User: What surface of the target does this binder cover? The target is small ribosomal subunit protein uS8c from flowering plants (Mesangiospermae), and the binder is a 76-residue minibinder.

Target: MGRRILNDALRTMVNADRRGKATALLQPISGVMVSFLNIMKHRGYIKNFEVIDPHRVGKINVELHGRIKDCKALTYRQDLRAKEIEQYRIRMLPTRQWGYVVVTTPNGVLDHEEAIRQNVGGQVLGYFH

Starting binder: GEGGDVPLPGETREEHIVRLFAKIRSQFDVLEETIELLIEAIEDGNEEQQRSHIRFLRRLIPAIIRNIREFLRLLQ

This is the structural model for those sequences.
């Protein structure tokens, strides 16, 4: 999936959440998009999501509850070593108290807290807060 | 195995297998996206991004292989 396509899907979700919608429908989908949404669900930024018709062009229905301020995927990937993740987070997120950087790593798609805990770096996928 | 994925405290063998499978699936999703990004970088003539994705693949592919080997070991 192209960089713009992932970011456009995430923007659709954020716009729906800002408008107070109960759900948002995302397409086209990818495995890393599902992983990104799993992280958002774990961190309490979305209620739930469901993958519909995954055997062809699938869709994701996301259940929302108004907790997303912003969510973006980067247009290109930056390499980060494990020890650089915290400094990157401080630079990219508007507040130091909440928000997550999402990283593709050799251990899978992780948020910055999990990447630091596992001591693994990777490529920045995006962020949400 | 040495260097293999180990069970979490209190985790059954079956739970370990399921968790390892989920990790492998996530690694394959990352692999697919990284290959797509590498192809785009080649088409765009972006040598810096090509090197970045190749360097990342050189870390990712062995990690996948190790987890697949451990997964098969757990199924014995």
């Amino acid at each position: 999936m192209g960089r713009r396509i992932l970011n456009d899907a995430l923007r659709t979700m954020v716009n729906a959440d800002r408008r107070g919608k109960a759900t948002a429908l995302l397409q086209p989908i990818s495995g890393v998009m599902v992983s990104f949404l799993n992280i958002m669900k774990h961190r309490g930024y979305i209620k739930n999501f469901e993958v519909i018709d995954p055997h062809r062009v699938g869709k994701i229905n996301v259940e929302l509850h108004g907790r997303i301020k912003d969510c973006k995927a980067l247009t290109y990937r930056q390499d980060l070593r494990a020890k650089e993740i915290e400094q990157y987070r401080i630079r990219m997120l508007p507040t130091r108290q909440w928000g997550y950087v999402v990283v593709t790593t050799p251990n899978g798609v992780l948020d910055h807290e999990e990447a630091i805990r596992q001591n693994v770096g990777g490529q920045v996928l995006g962020y949400f807060h | 195995g040495e260097g293999g994925d180990v069970p979490l405290p209190g985790e059954t063998r079956e739970e370990h297998i399921v968790r390892l499978f989920a990790k492998i699936r996530s690694q394959f999703d990352v692999l697919e996206e990284t290959i797509e990004l590498l192809i785009e970088a080649i088409e765009d003539g972006n040598e810096e991004q090509q090197r970045s994705h190749i360097r990342f693949l050189r870390r990712l592919i062995p990690a996948i292989i190790r987890n697949i080997r451990e997964f098969l070991r757990l199924l014995q």

Model: Two binder helices lie across the target's Thr104–Val109 stretch. The first also reaches a target helix at Gly31 and Val32, along with Arg3 and Arg77; the second meets Asp79 and Gly121–Gln123. All structures and outcomes here come from computation, with no experimental test.

User: The first round substitutes Asp29→Glu/His53→Tyr in the binder. Asp29, in helix 1, rests on target Gly31; His53, in helix 2, packs against Arg77 and hydrogen-bonds to Gln123. Is this predicted to improve on the baseline, our best design so far?

Model: No, it is a predicted step backward. Glu29 adds a hydrogen bond to target Ser35, but Tyr53 only grazes histidine's partners. That loss may outweigh the gain.

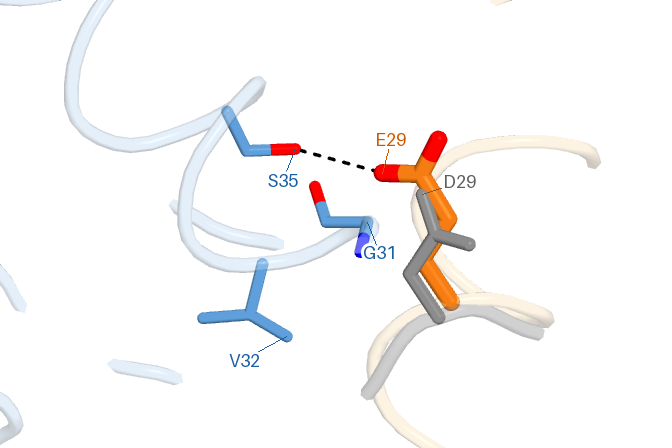
Asp29→Glu near target Gly31, Val32 and Ser35, with the old side chain gray, the new one orange and target residues blue. These views use one predicted model apiece and draw its polar contacts as dashes; the text goes by what most predictions agree on, which may be fewer bonds.

User: Glu36, in helix 1, brushes target Met1. Is Glu36→Phe likely to hurt the interaction?

Model: No, it probably stays the same. The ring finds no lasting partner, so this position seems peripheral.

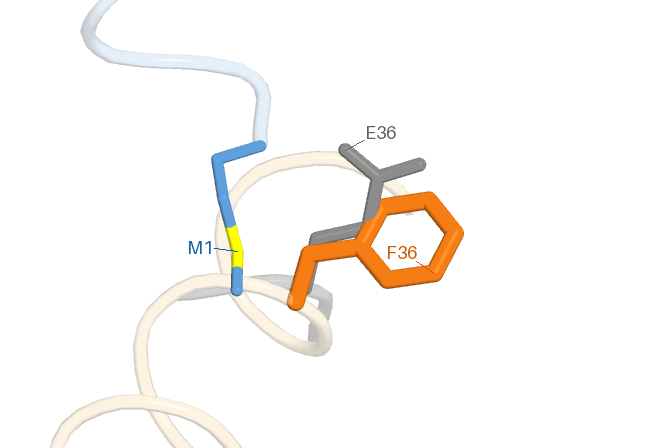
Glu36→Phe beside target Met1.

User: Consider Asp29→Glu/Gln49→His/Arg59→Glu. Asp29 touches target Gly31. In helix 2, Gln49 skims Tyr76 and Arg77, while Arg59 lies against Pro106 and hydrogen-bonds to Gly121's backbone. Does predicted binding improve?

Model: No, it regresses sharply in the model. Glu29 and His49 change little, but Glu59 hardly reaches target Pro106 and loses the backbone bond. Glutamate cannot donate to a carbonyl as arginine can, making it the likeliest culprit.

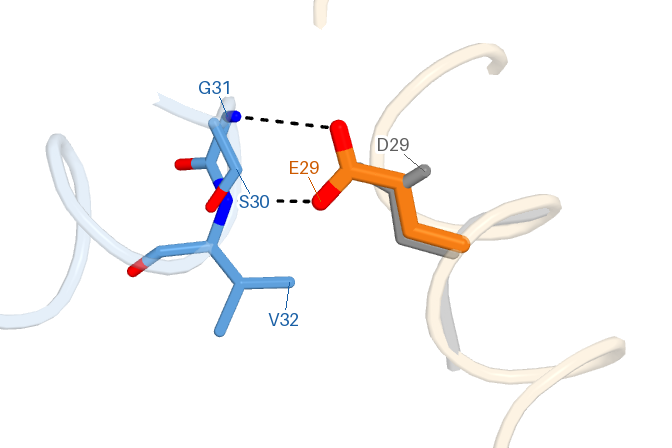
Asp29→Glu near target Ser30, Gly31 and Val32, with the old binder overlaid on the new pose.

User: Lys23, in helix 1, grazes target Asn107, and Ala63, in helix 2, sits against Pro106. Is Lys23→Tyr/Ala63→Val predicted to beat the baseline?

Model: No, it is predicted to be worse. Tyr23 packs and hydrogen-bonds with target Asn107, but Val63 makes only glancing contact and binder Val30 leaves Thr104. Binder Glu2 also nears the like-charged target Glu114. Branched valine may fit poorly where alanine sat.

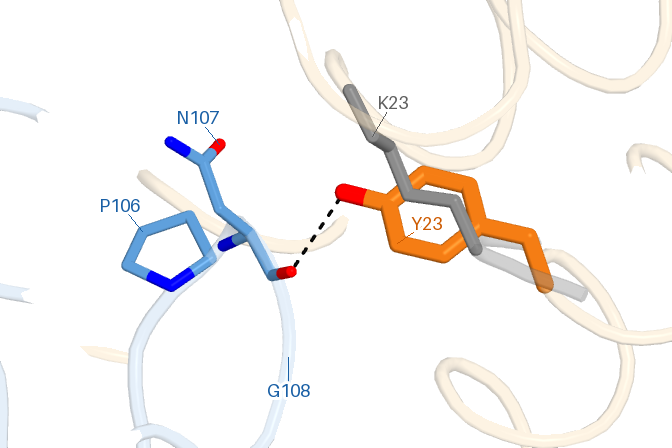
Lys23→Tyr beside target Pro106, Asn107 and Gly108.

User: Next is Leu8→Glu/His16→Tyr/Ser26→Asn. Loop residue Leu8 and helix 1's His16 have no stable target contact; Ser26 hydrogen-bonds to target Val109's backbone. Is this likely to weaken binding?

Model: No, it should actually help, by prediction. Asn26 keeps that bond, adds one to target Ser35 and packs against Gly108. Binder Glu2 and Lys23 also settle onto Pro106 and Asn107. Glu8 and Tyr16 stay off the interface, so the longer amide's bridging is the plausible cause, though it is not isolated. All three enter the baseline.

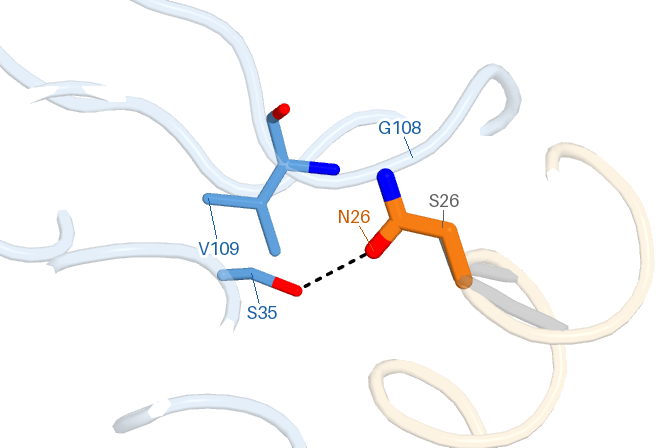
Ser26→Asn among target Ser35, Gly108 and Val109.

User: Asn26 now makes that bridge, while helix 2's Leu60 and Ala63 touch target Pro106. Does Asn26→Glu/Leu60→Tyr/Ala63→Tyr improve modelled binding?

Model: No, it is a large predicted regression. No reliable bound arrangement emerges, so contacts cannot be read. Two large rings might crowd target Pro106, but that is conjecture.

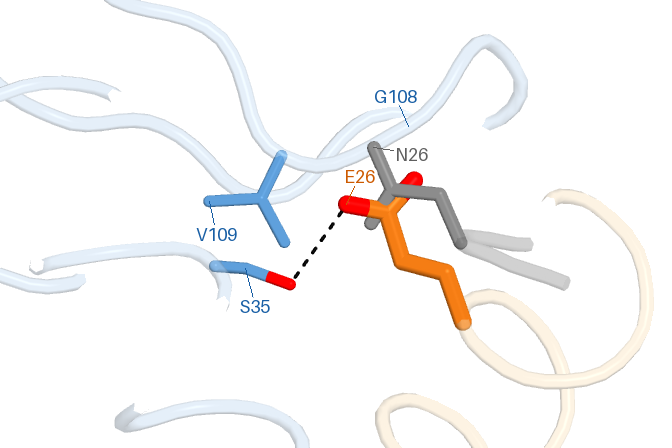
Asn26→Glu with target Ser35, Gly108 and Val109.

User: Asp is tried at position 33 in helix 1, where glutamate packs against target Val32 and forms a salt bridge with Arg77. Is Glu33→Asp predicted to be an improvement?

Model: Yes, a predicted improvement, and it is carried forward. Asp33 keeps both interactions, while binder Glu40 loses a hydrogen bond to target Met1's backbone. The contacts don't explain the gain; perhaps a shorter chain sacrifices less flexibility to hold the same salt bridge.

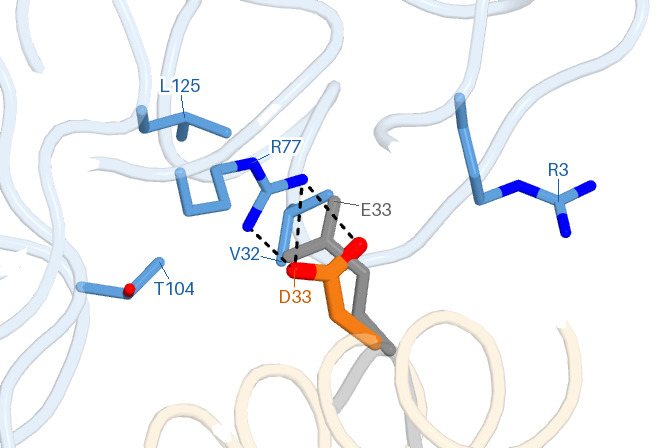
Glu33→Asp amid target Arg3, Val32, Arg77, Thr104 and Leu125.

User: Glu40, further along helix 1, touches target Met1 and pairs with Arg3. Is Glu40→Asp likely to hurt?

Model: No, predicted binding is about unchanged. Asp40 keeps the salt bridge and packs on target Arg3 instead of Met1, suggesting that either acid serves. Glu40 stays.

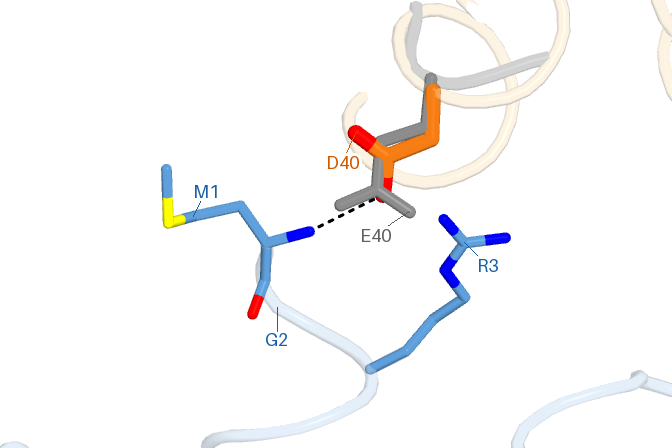
Glu40→Asp near target Met1, Gly2 and Arg3.

User: Gln27, in helix 1, hydrogen-bonds to target Pro106's backbone and lies against Asn107. Does Gln27→Pro improve predicted binding?

Model: No, it is computed to be far worse. Pro27 only skims that target loop, and binder Gly1 and Glu2 lose their hold on Asn107, Gln118 and Pro106. Proline cannot donate the hydrogen bond and may also distort the helix.

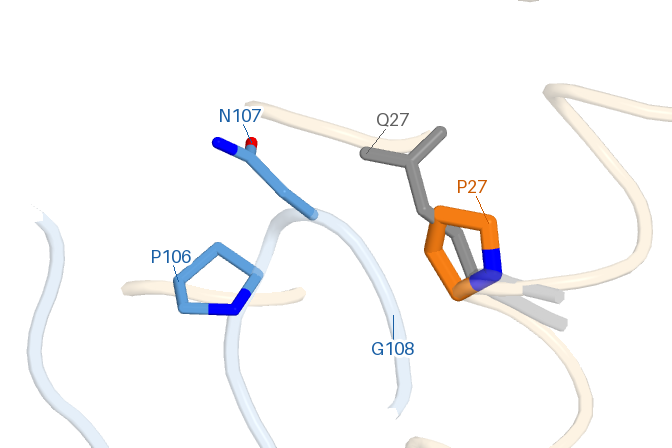
Gln27→Pro facing target Pro106, Asn107 and Gly108.

User: Val30, a turn later, nestles against target Thr104 and Gly108. Is Val30→Tyr predicted to improve on the baseline?

Model: No, it is a big predicted step backward. Tyr30 adds packing and a backbone hydrogen bond at target Val109, but binder Asn26 loses Ser35 and Gly108, and Gly1 loses Gln118. The ring seems to gain its contacts by displacing its neighbors.

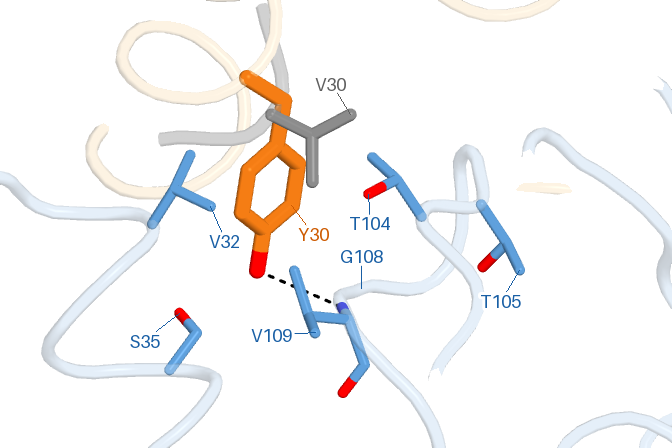
Val30→Tyr among target Val32, Ser35, Thr104, Thr105, Gly108 and Val109.

User: Take Asp29→Glu/Asp33→Glu/Ser52→Gly. The aspartates contact target Gly31, Val32 and Arg77; Ser52, in helix 2, hydrogen-bonds to Asp79 and Gln123. Is this likely to hurt?

Model: Yes, it likely hurts a great deal. Glu29 gains hydrogen bonds around target Ser30–Val32 and Glu33 keeps its salt bridge, but Gly52 retains only a backbone bond to Gln123, and binder Val30 leaves Thr104. Losing the hydroxyl and undoing the favorable Asp33 could both contribute.

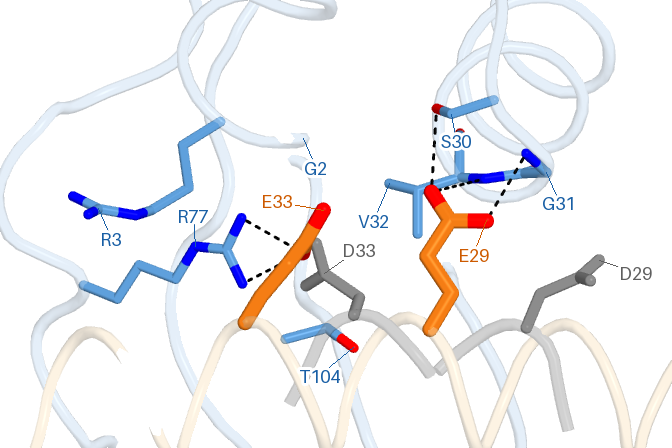
Asp33→Glu and Asp29→Glu with target Gly2, Arg3, Ser30, Gly31, Val32, Arg77 and Thr104.

User: Glu36 has no steady partner, while Leu60 and Ala63 flank target Pro106. Does Glu36→Pro/Leu60→Ile/Ala63→Gly improve modelled binding?

Model: No, the model shows a regression. Pro36 remains out of contact, Ile60 only brushes target Pro106 and Gly63 loses it. Binder Gly1 also releases Asn107 and Gln118. Thinner packing around the target proline may be responsible, as may placing proline and glycine in helices.

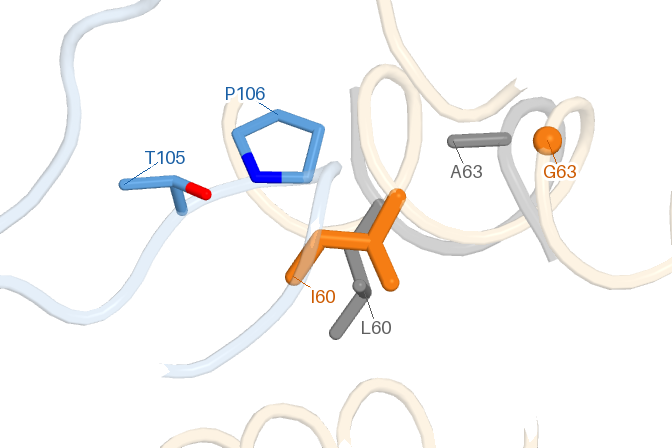
Leu60→Ile and Ala63→Gly beside target Thr105 and Pro106.

User: Glu2, in the binder's opening loop, touches target Pro106. Phe56, in helix 2, covers Thr104–Pro106, Gly122 and Gln123. Is Glu2→Tyr/Phe56→Ser predicted to do better?

Model: No, it is predicted to do much worse. Neither new residue holds the target, the binder shifts, and the salt bridges to target Arg77 and Arg3 disappear. Phe56 probably acts as a central anchor that little serine cannot replace.

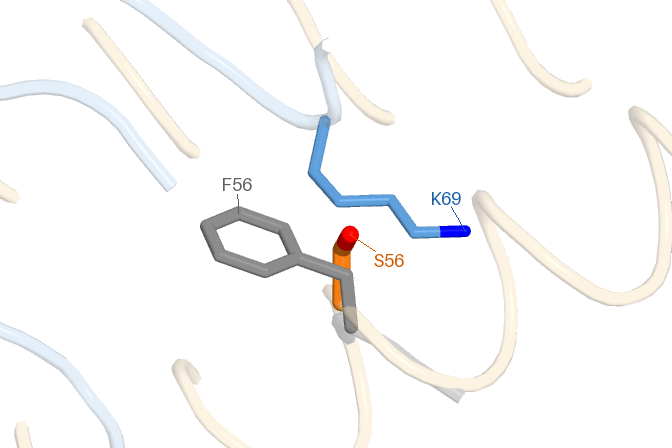
Phe56→Ser with target Lys69, the old binder overlaid on the new pose.

User: Now Asp33→Ser/Asp44→Ser/Phe56→Tyr. Asp33 pairs with target Arg77 and touches Val32, Asp44 ends helix 1 without a firm contact, and Phe56 covers the same patch. Is this likely to weaken the interaction?

Model: Yes, the predicted loss is large. Ser33 offers target Arg77 only a hydrogen bond, and Ser44 stays unengaged. Tyr56 bonds to the Thr104 and Thr105 backbone but loses Gly122. Either the missing charge or the ring's added hydroxyl could be costly.

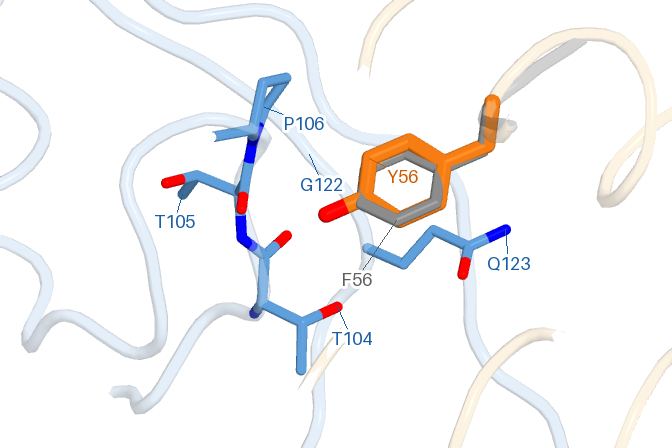
Phe56→Tyr against target Thr104, Thr105, Pro106, Gly122 and Gln123.

User: Asn26 links target Ser35 with Gly108 and Val109, and Asp29 rests on Gly31. Does Asn26→Phe/Asp29→Glu improve predicted binding?

Model: No, it falls steeply in the prediction. Phe26 packs against target Gly31, Val32 and Val109 but forfeits asparagine's hydrogen bonds, while Glu29 bonds to Gly31's backbone. Binder Gly1, Glu2 and Val30 lose contacts too. Position 26 seems to suit a compact polar group.

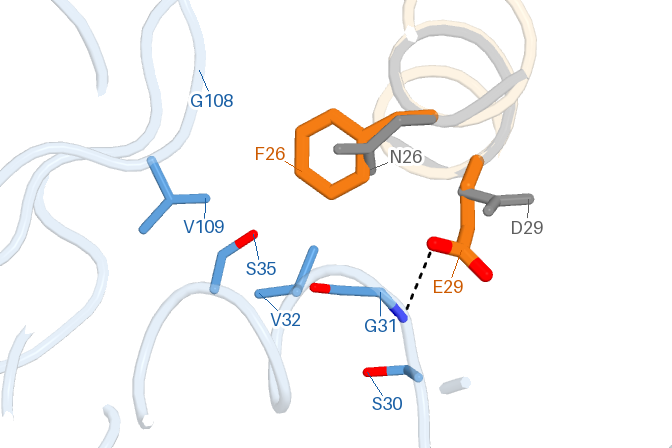
Asn26→Phe and Asp29→Glu near target Ser30, Gly31, Val32, Ser35, Gly108 and Val109, with the old binder overlaid on the new pose.

User: Asp29 still touches just target Gly31, and Asn46, in the loop between the helices, has no lasting partner. Is Asp29→Phe/Asn46→Asp predicted to improve on the baseline?

Model: Yes, it is a predicted improvement and becomes the baseline. Phe29 spreads over target Gly31, Val32 and Val34, Asp46 hydrogen-bonds to Tyr76, and binder Val30 gains Val109. A ring plausibly suits that nonpolar patch better than an acid, though either substitution could supply the gain.

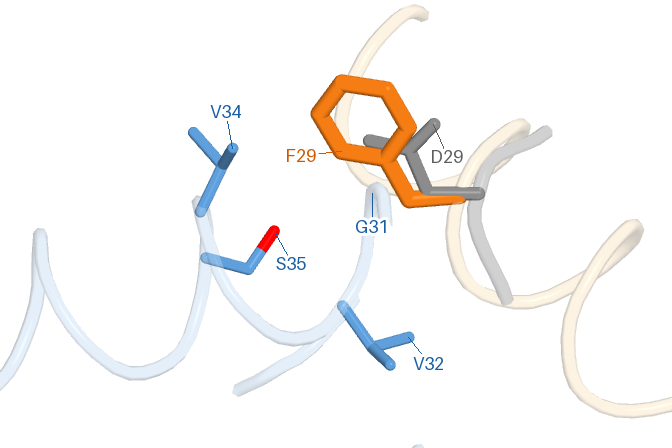
Asp29→Phe against target Gly31, Val32, Val34 and Ser35.

User: Gly4 in the opening loop, Arg25 in helix 1 and Leu72 in helix 2 all lack steady target contacts. Is Gly4→Ala/Arg25→Ile/Leu72→Ile likely to hurt?

Model: No, the interaction probably stays the same. The replacements don't engage the target either, which presumably explains it. The baseline stands.

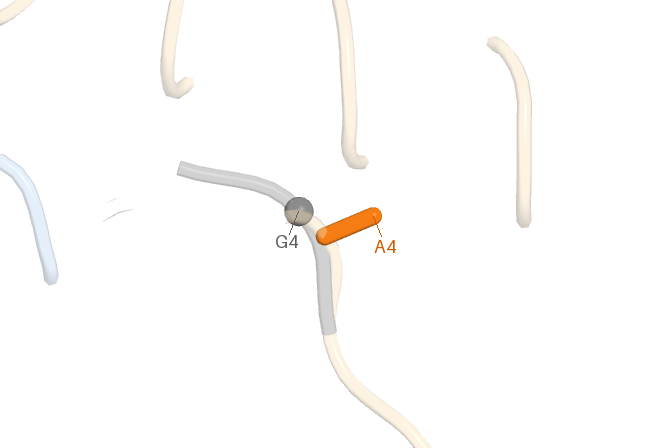
Gly4→Ala, with no target residue near enough to draw.

User: Asp44 now grazes target Arg3, and Leu72 remains off the interface. Does Asp44→Glu/Leu72→Ile improve modelled binding?

Model: No, it is predicted to be neither better nor worse. Ile72 stays uninvolved. Glu44 reaches target Arg3 for a salt bridge, but binder Glu40 loses a hydrogen bond to Gly2's backbone, possibly offsetting it.

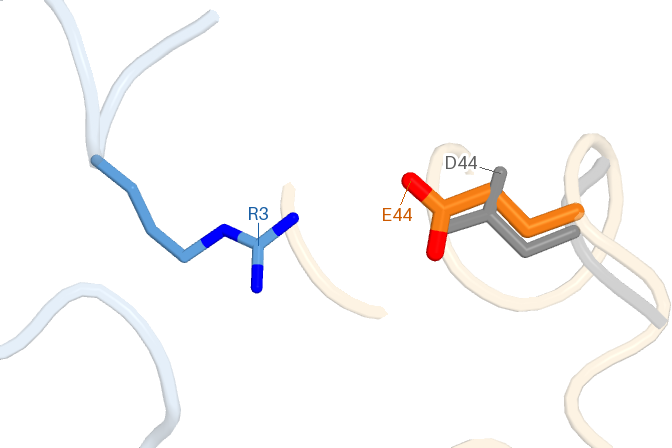
Asp44→Glu near target Arg3.

User: Glu43, late in helix 1, has no stable partner, and Asp44 skims target Arg3. Is Glu43→Gln/Asp44→Glu predicted to beat the baseline?

Model: No, they are roughly equal in the prediction, so the baseline stays. Gln43 remains free and Glu44 again pairs with target Arg3. With binder Glu40 already serving that arginine, another acid apparently adds little.

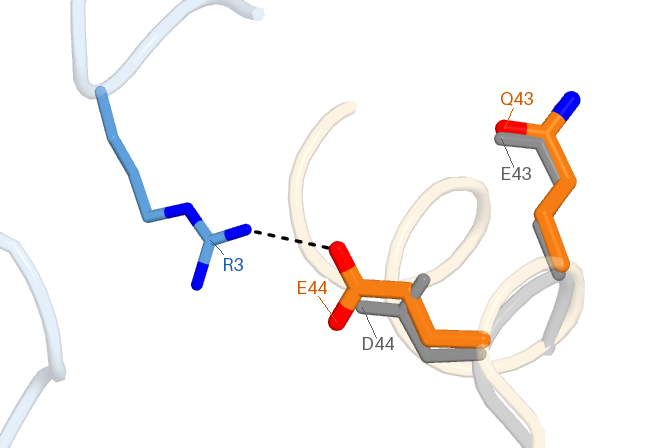
Asp44→Glu and Glu43→Gln near target Arg3.

User: Which design is best overall, and what does this target want?

Model: The best carries Leu8→Glu/His16→Tyr/Ser26→Asn/Asp29→Phe/Glu33→Asp/Asn46→Asp. It is predicted to bind far better than the starting design, with a confidently modelled interface.

Final binder: GEGGDVPEPGETREEYIVRLFAKIRNQFFVLEDTIELLIEAIEDGDEEQQRSHIRFLRRLIPAIIRNIREFLRLLQ

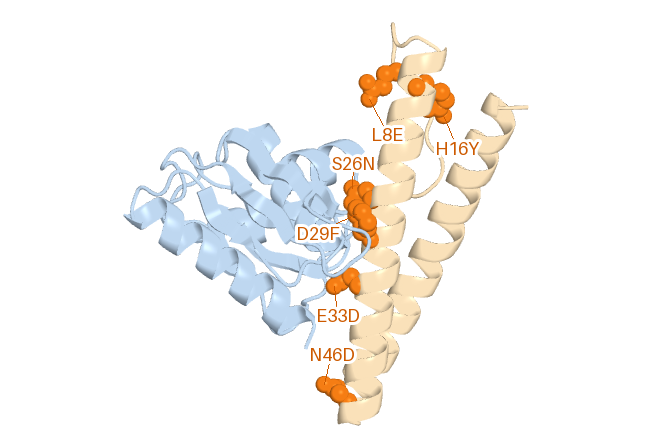
The final complex, with the target pale blue, the binder pale orange and side chains that differ from the start as orange spheres.

The predictions favor snug packing around the target's Thr104–Val109 stretch, supplied by binder Phe56, Leu60, Ala63 and a compact Val30. Around that core they favor hydrogen bonders: binder Asn26 bridging target Ser35 and Val109, Gln27 and Arg59 reaching the target backbone, and Ser52 and His53 meeting Gln123.

They also favor a short acid at binder position 33 for target Arg77, and either acid at 40 for Arg3. Binder Phe29 over target Gly31, Val32 and Val34 and Asp46 beside Tyr76 are favored as a pair.

The predictions argue against proline at binder position 27 and tyrosine at 30. Less certainly, since these substitutions came in groups, they disfavor replacing Phe56, putting rings at 26, 60 or 63, and giving up the polar contacts at 52, 53 and 59. New contacts appear to be worth little when they cost the binder those it already has.